# Designing a nanobody against a DUF4160 protein

The site on this DUF4160 domain-containing protein, from the Terrabacteria group, poses a problem of mixed chemistry. Its helices and neighbouring loops place nonpolar side chains beside acidic and basic ones, so a binder must cover greasy surface while accommodating charge. All structures and binding outcomes here are computed predictions, not assay results.

Target sequence, possibly one domain of the protein: MPELCRFNGLIIRMFFDDVKRHYKPHVHVIYNKYKATIALDGEVLSGKLPAKEMKRVLAWITLREDELYEAWTKAVRKEDFGKINP

Starting nanobody (VHH): QVQLVESGGGLVQAGGSLRLSCAASGYTSSIFLVGWYRQAPGKERELVAGIFLSSGTTYYADSVKGRFTISRDNAKNTVYLQMNSLKPEDTAVYYCAARVRDFYGTKYWGQGTQVTVSS

Predicted complex (target, then binder):
């Protein structure tokens, strides 16, 4: 599972799983025991994060939104994509 | 399908304040994230502040934290950037951009508004 970024104990991965019904652009986030699937539009699709970590993830999405949508396009096409800075 | 118009730019002395507005029209219900960017002459466009319209969650670049405030009025389809304690280094063309909910997240840009901060 490709990792996009890790910072402040957050691990952020992106993959397109056509078996799952999450068709919105999204990332998978791991923090300690927490796991969440978060759409790039800010909707929590599954799981949860503590409020502080959710704010950090949304701030990062805002900062890197262009790279995230580019990565999503590649993920949908089953193409390799690189990492994204914190 | 979305149009963005910035206003509120101008000439201001260092230490002063301005409020920028970004008015959206067209298919505005799909907009989920609005960002303010700036571009000084000879420099690349940089993200200054952003806001998720539904939750109100905000982002600020380190260079503007504590001085700039982004806010929204969803009823008016308008996002604001309150700029306080302005410095000559804040001189730039300021743009708003909006990202919409679609499969690829289409991004729309305004035409920009000039902010000039004199010493």
């Amino acid at each position: 599972m490709p990792e996009l970024c890790r910072f402040n104990g957050l691990i952020i991965r992106m993959f397109f799983d056509d078996v799952k019904r999450h068709y919105k652009p999204h990332v998978h986030v791991i923090y300690n025991k927490y796991k969440a699937t978060i759409a790039l539009d800010g909707e929590v699709l599954s799981g949860k994060l503590p409020a502080k970590e959710m704010k950090r993830v949304l701030a990062w999405i805002t900062l890197r939104e262009d790279e995230l949508y580019e990565a999503w396009t590649k993920a949908v096409r089953k193409e390799d994509f690189g990492k994204i800075n914190p | 399908q979305v149009q963005l118009v910035e206003s509120g730019g101008g000439l201001v002395q260092a230490g002063g304040s301005l409020r920028l507005s970004c008015a959206a029209s067209g298919y505005t219900s799909s907009i989920f994230l609005v960002g303010w960017y700036r571009q000084a002459p000879g420099k690349e466009r940089e993200l200054v502040a952003g806001i998720f319209l539904s939750s109100g969650t905000t982002y600020y670049a380190d260079s503007v934290k504590g001085r700039f405030t982004i806010s929204r009025d969803n009823a008016k389809n308008t996002v604001y950037l309150q700029m306080n304690s302005l410095k000559p280094e804040d001189t730039a063309v300021y743009y708003c951009a909006a990202r919409v909910r679609d499969f690829y997240g289409t991004k729309y840009w305004g035409q920009g508004t000039q902010v000039t901060v004199s010493s």

Numbering is sequential along each chain rather than by an antibody scheme. Substitutions are always in the binder, and each mutant is built on and compared with the reference, the best design so far.

## 1. K107R

For K107R, predicted binding to the target is lower. In CDR3, the binder's K107 forms salt bridges with target E65 and D66, whereas arginine keeps only the one to D66. Binder L47 and Y104 also lose contacts. The charge is unchanged, so lysine's smaller tip may simply fit this acidic pair better.

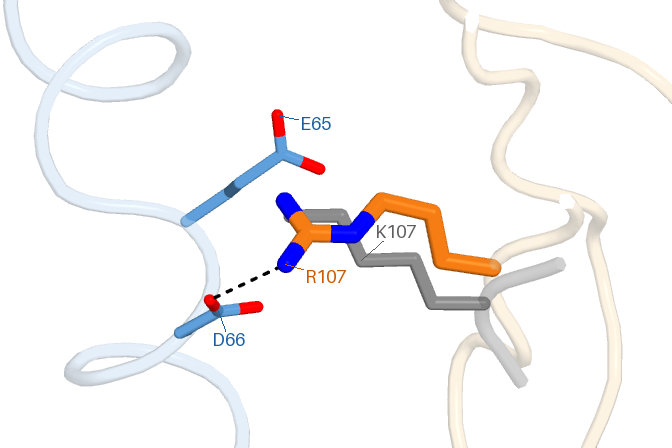
K107R beside target E65 and D66, with the old side chain gray, the new one orange and target residues blue. Here and below, any dashes link polar atoms that lie close in one sampled model; only those that persist from model to model count as bonds in the text.

## 2. F32R and T58P

Once F32R and T58P are made, the binder is predicted to grip about as tightly as the reference. In CDR1, F32 lies against target L40, D41 and Y69, but arginine retains only D41. Binder position 58, in CDR2, makes no lasting contact either way. Several other contacts also disappear, so the contacts do not explain the tie. Neither substitution is kept.

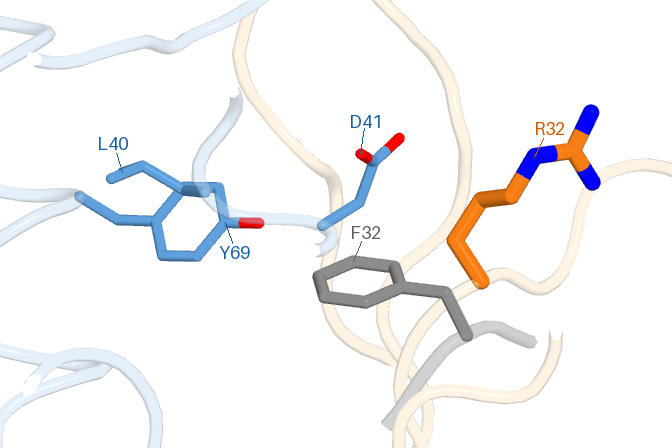
F32R with target L40, D41 and Y69.

## 3. F103Y and Y104R

With F103Y and Y104R, predicted binding improves, and this mutant becomes the reference. The old CDR3 aromatics rest on target V76 and T73, respectively. Now Y103 only brushes target P25 and W72, and R104 grazes target Y69. These lighter contacts do not account for the gain, and neither substitution can be credited alone.

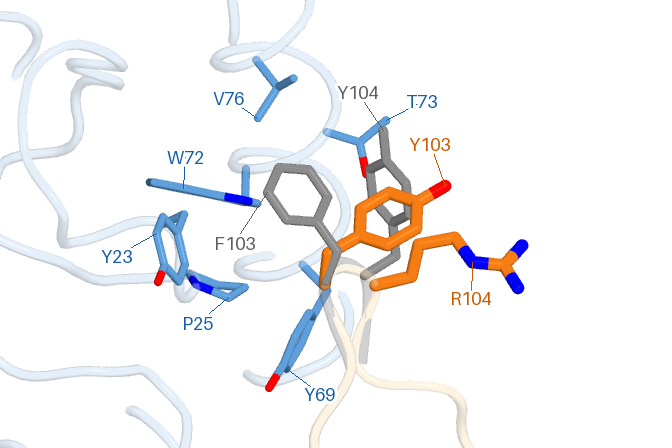
F103Y and Y104R with target Y23, P25, Y69, W72, T73 and V76.

## 4. S55V and R104Y

The S55V/R104Y mutant brings no predicted gain or loss and is set aside. The new CDR2 valine just reaches target L58, where serine had no regular partner. Tyrosine at binder position 104 skims target Y69 as arginine did, suggesting that both positions are peripheral.

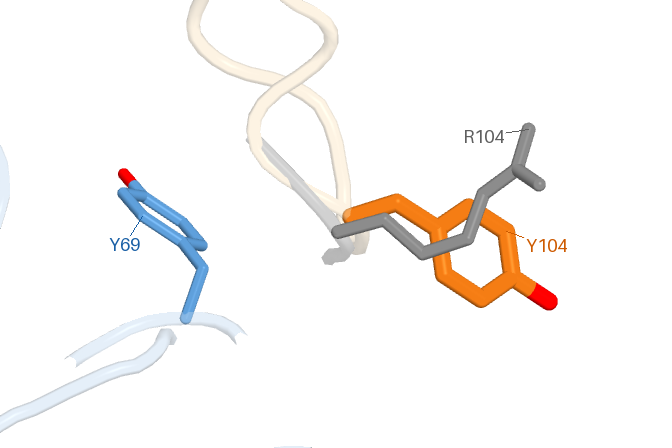
R104Y near target Y69.

## 5. T57V

T57V improves predicted affinity and is carried forward. Threonine and valine both sit against target L58 from CDR2 and have nearly the same shape. Replacing a hydroxyl with a methyl probably gives that leucine a better hydrophobic partner and avoids partly burying a polar group.

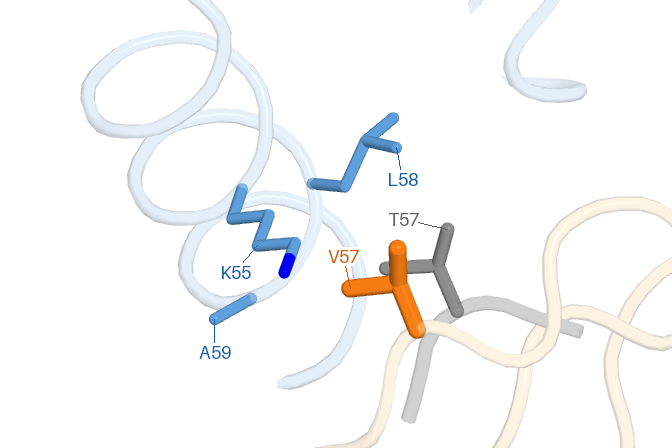
T57V with target K55, L58 and A59.

## 6. F32R and R104Y

For F32R with R104Y, predicted binding is far lower. R32 keeps target D41 but gives up L40, while Y104 only grazes target Y69 and T73. The binder's R101, in CDR3, loses both its packing and its salt bridge with target D41. A second arginine near that aspartate may disturb the existing pair.

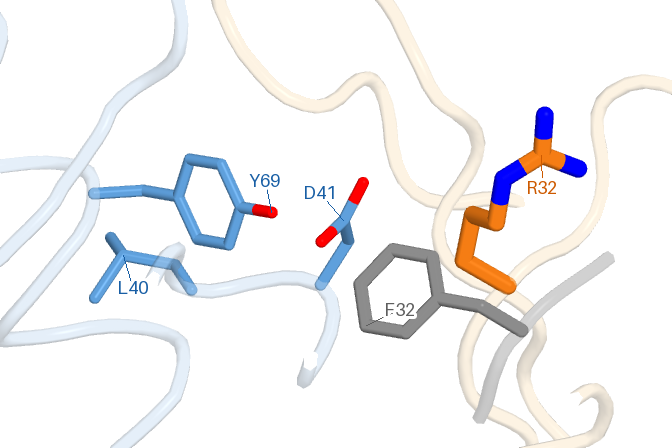
F32R alongside target L40, D41 and Y69.

## 7. F52Y and V57I

Once F52Y and V57I are made, the binder is expected to hold the target more loosely. In CDR2, F52 covers target D41, G42, L58 and I61. Tyrosine adds a hydrogen bond to the backbone of target L40 but loses I61. Isoleucine contacts target K55 as well as L58, while binder L33 leaves target E65. The larger pair may fit this patch less snugly despite the added contacts.

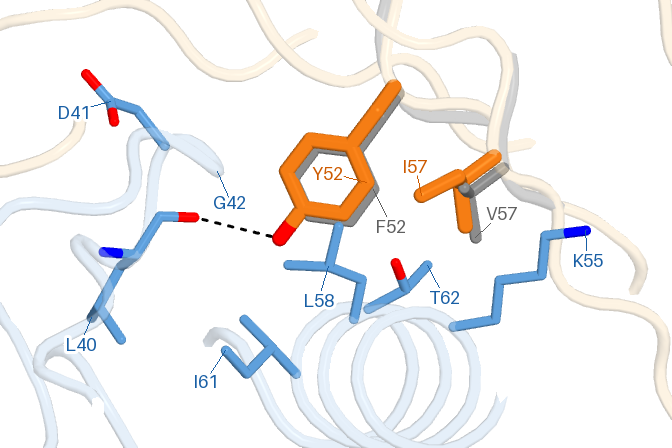
F52Y and V57I with target L40, D41, G42, K55, L58, I61 and T62.

## 8. F32K and F52Y

With F32K and F52Y, predicted binding deteriorates sharply. In the reference, the two phenylalanines together cover target L40, D41, G42, L58 and I61. Making both more polar may undermine that cover, but the mutant cannot be placed reliably on the target, so its contacts are unknown.

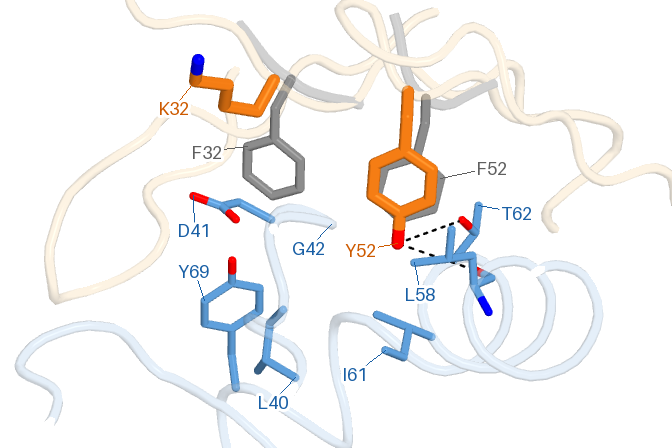
F32K and F52Y with target L40, D41, G42, L58, I61, T62 and Y69.

## 9. F32Y and F52M

The F32Y/F52M mutant is predicted to bind worse and is dropped. Y32 keeps target L40 and D41 and adds packing and a hydrogen bond with target Y69. M52 retains all of phenylalanine's partners. Binder S54 and V57 gain contacts, while framework L47 loses target T62. The contacts offer little reason for the decline, though flexible methionine may be costlier to hold in place than a ring.

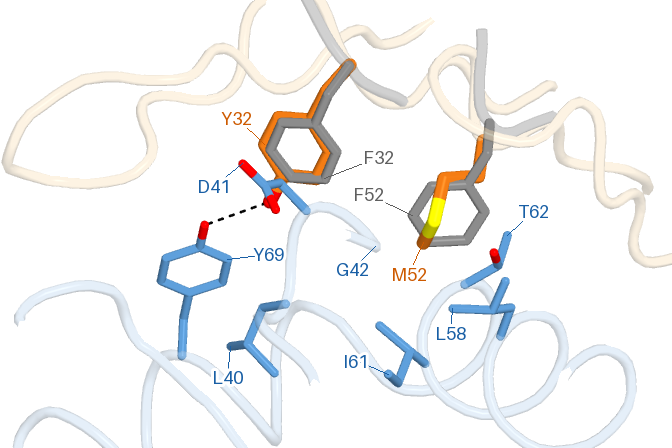
F32Y and F52M with target L40, D41, G42, L58, I61, T62 and Y69.

## 10. S54G and T58P

S54G with T58P improves predicted affinity, and both enter the reference. Binder position 54 has no persistent contact before or after, and position 58 only brushes target A59 in either form. Glycine permits unusual backbone angles and proline restricts them, so the pair may favor a useful CDR2 shape.

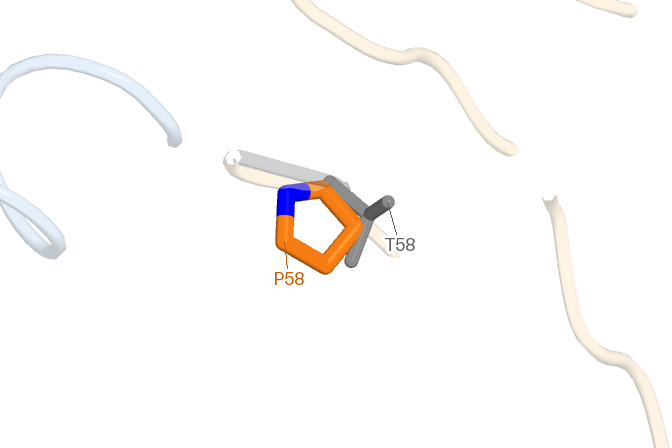
T58P, with no target residue close enough to draw.

## 11. F32R and R104Y

For F32R with R104Y on the updated reference, predicted binding is lower. Arginine again gives up target L40, and position 104 still only skims target Y69. Binder R101 again loses its salt bridge to target D41. This points tentatively to interference from R32, although F32R in mutant 2, with a different partner substitution, neither broke that bridge nor carried a net cost.

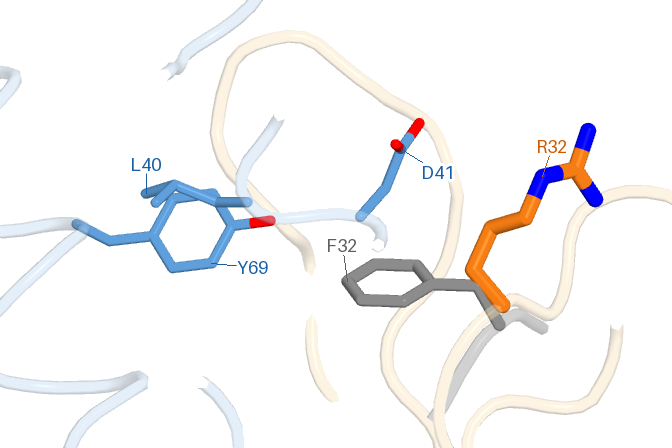
F32R near target L40, D41 and Y69.

## 12. V57G and Y103R

Once V57G and Y103R are made, the predicted grip is much looser. V57 rests against target K55 and L58, and glycine loses both. Y103 lightly contacts target Y23, P25, Y69 and W72, of which arginine reaches only P25. Removing the nonpolar side chain at 57 is a plausible cause, given mutant 5, but the loss of the ring may contribute.

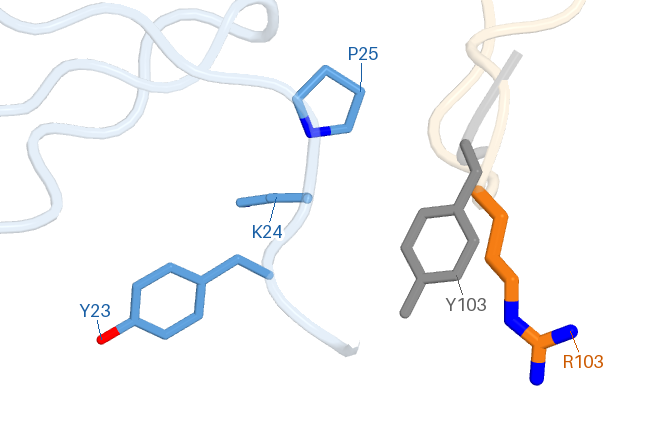
Y103R with target Y23, K24 and P25.

## 13. R99S and R104K

With R99S and R104K, predicted binding improves, giving a new reference. In CDR3, R99 lies against target E65 and Y69 and forms salt bridges with E65 and D66. Serine makes just a hydrogen bond to E65, and K104 grazes Y69 as arginine did.

Binder Y103 now settles onto target P25, while F32 loses target L40, and binder L33 and Y37 lose target E65. A smaller residue at 99 may let CDR3 seat differently while K107 still pairs with the acids, but the two substitutions are not separated.

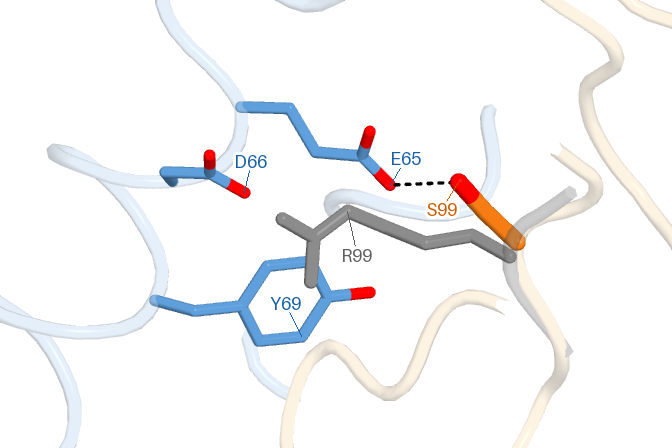
R99S with target E65, D66 and Y69.

## 14. G105A and K107F

The G105A/K107F mutant is predicted to bind far worse, and no dependable pose emerges. In the reference, G105 sits at the edge of target Y69 and K107 bridges target E65 and D66. Phenylalanine cannot form salt bridges, and alanine may constrain CDR3; either could matter.

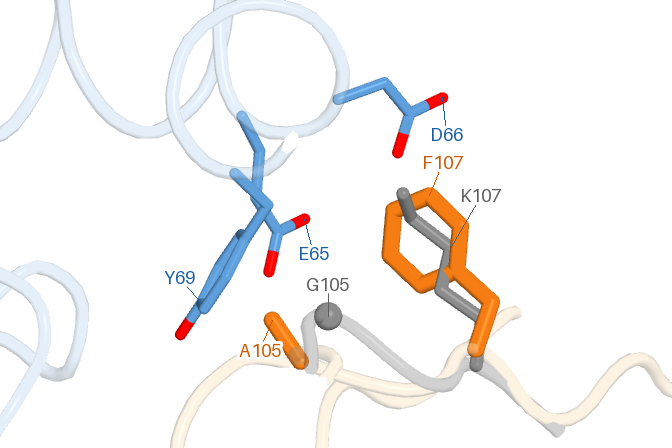
G105A and K107F laid onto the earlier design's pose, with target E65, D66 and Y69.

## 15. F52L and Y59F

F52L with Y59F weakens predicted affinity. Leucine keeps target L58 but loses D41, G42 and I61, and binder R101 loses its packing against D41. In CDR2, F59 retains tyrosine's contacts with target A59, T62 and L63. The reduced coverage at 52 therefore looks the likelier cause.

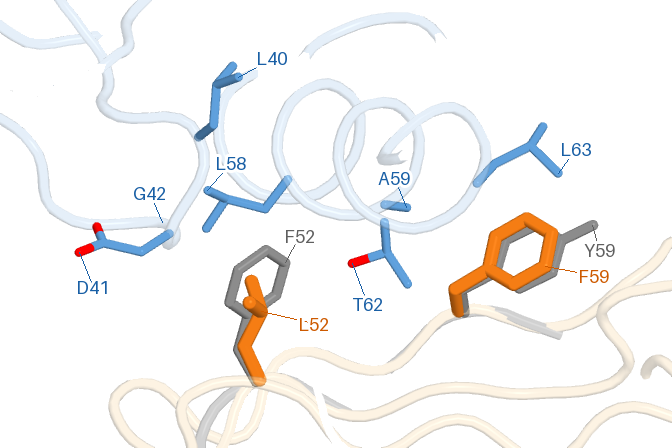
F52L and Y59F with target L40, D41, G42, L58, A59, T62 and L63.

## 16. S99R and G105L

For S99R with G105L, predicted binding is much lower. Arginine restores the salt bridges to target E65 and D66, and leucine presses against target P25 and Y69, where glycine only brushed Y69. However, binder Y103 loses target K24 and P25. The added bulk may displace that ring at a cost the new contacts do not repay.

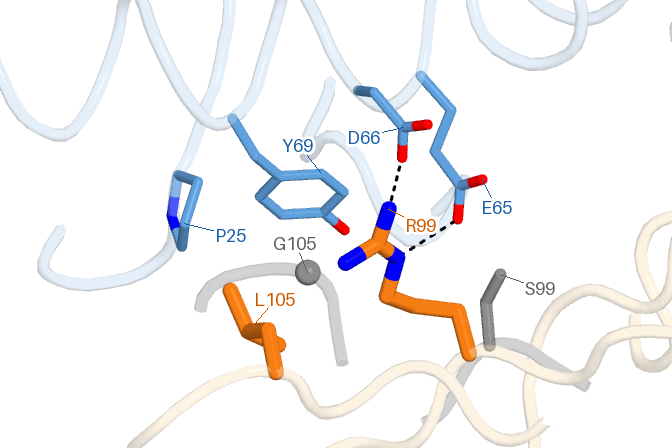
S99R and G105L with target P25, E65, D66 and Y69.

## 17. G54I

Once G54I is made, the binder is expected to grip about as tightly as the reference, and glycine stays. Neither residue engages the target consistently. This tolerance argues against a special need for glycine and hints that T58P mattered more in mutant 10.

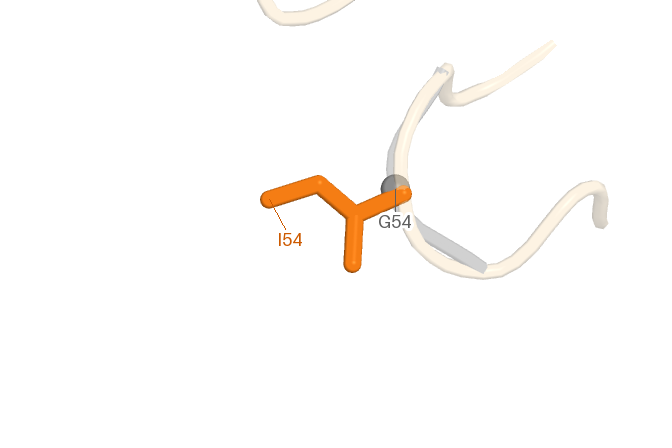
G54I, with no target residue within drawing range.

## 18. Y59N and K107Y

With Y59N and K107Y, predicted binding deteriorates greatly. Asparagine loses the ring's contacts with target A59, T62 and L63. Y107 lies against target T73 and R77 in place of lysine's salt bridges to E65 and D66. The binder adopts a different pose, plausibly because two anchors are removed together.

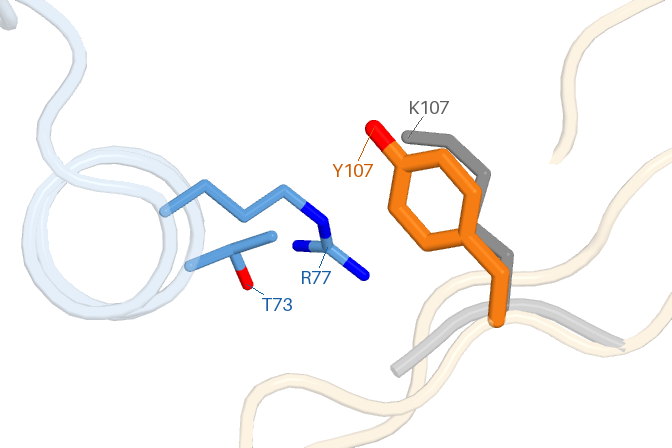
K107Y with target T73 and R77, the old binder laid onto the new pose.

## 19. F32L and Y103D

The F32L/Y103D mutant is predicted to bind worse and is dropped. L32 still contacts target D41, and D103 keeps target K24 and P25, but its negative charge comes close to that of D41. Binder F52 loses target I61, and R101 loses its packing against D41. Repulsion is a reasonable explanation, though the smaller residue at 32 may share the blame.

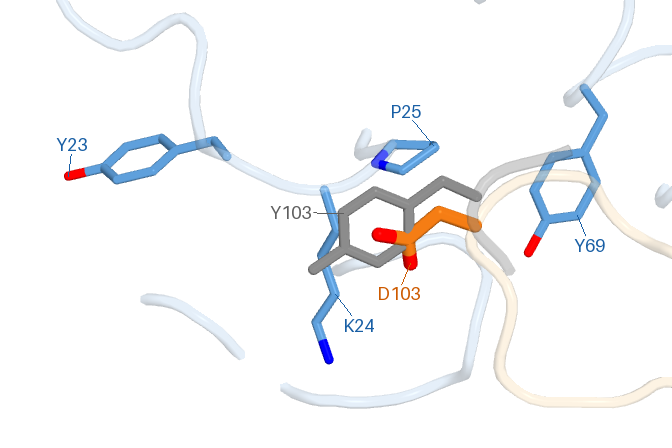
F32L and Y103D are shown at position 103 only, with target Y23, K24, P25 and Y69.

## What this target wants

The best design is mutant 13, which differs from the start by S54G, T57V, T58P, R99S, F103Y and Y104K. It is predicted to bind far better than the starting nanobody, with a confidently modelled interface.

Final sequence: QVQLVESGGGLVQAGGSLRLSCAASGYTSSIFLVGWYRQAPGKERELVAGIFLGSGVPYYADSVKGRFTISRDNAKNTVYLQMNSLKPEDTAVYYCAASVRDYKGTKYWGQGTQVTVSS

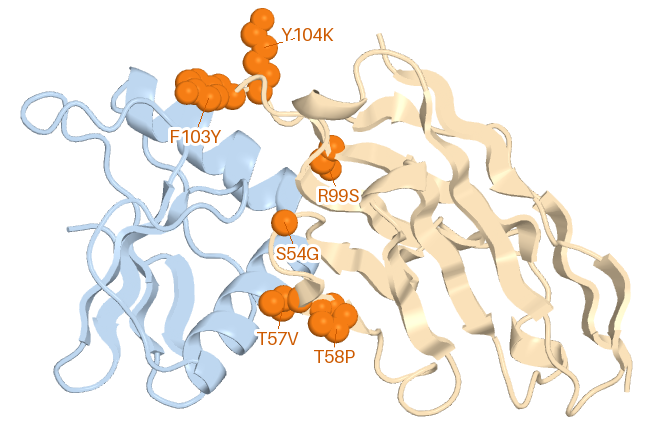
The final complex, with the target pale blue, the binder pale orange and side chains that differ from the start as orange spheres.

The predictions favor nonpolar cover for the target's helical face. Binder F52 spans target D41, G42, L58 and I61, V57 meets target K55 and L58, and the ring of Y59 covers target A59, T62 and L63, supported by binder L33 and L47. Valine over threonine at 57 is the only gain traced to a single substitution.

They also favor selective charge pairing: binder K107 with target E65 and D66, and binder R101 with target D41, which F32 also contacts. The best design combines these with a small polar residue at 99, tyrosine at 103 against target K24 and P25, glycine at 105 and proline at 58. Binder positions 54, 55 and 104 appear more tolerant.

The predictions discourage replacing K107 or F52, putting a positive charge at 32 or either charge at 103, removing the side chain at 57 or the ring at 59, and enlarging 105. Most of these warnings rest on paired substitutions, so individual blame is uncertain. Extra hydrogen bonds and salt bridges do not by themselves ensure better predicted binding at this site.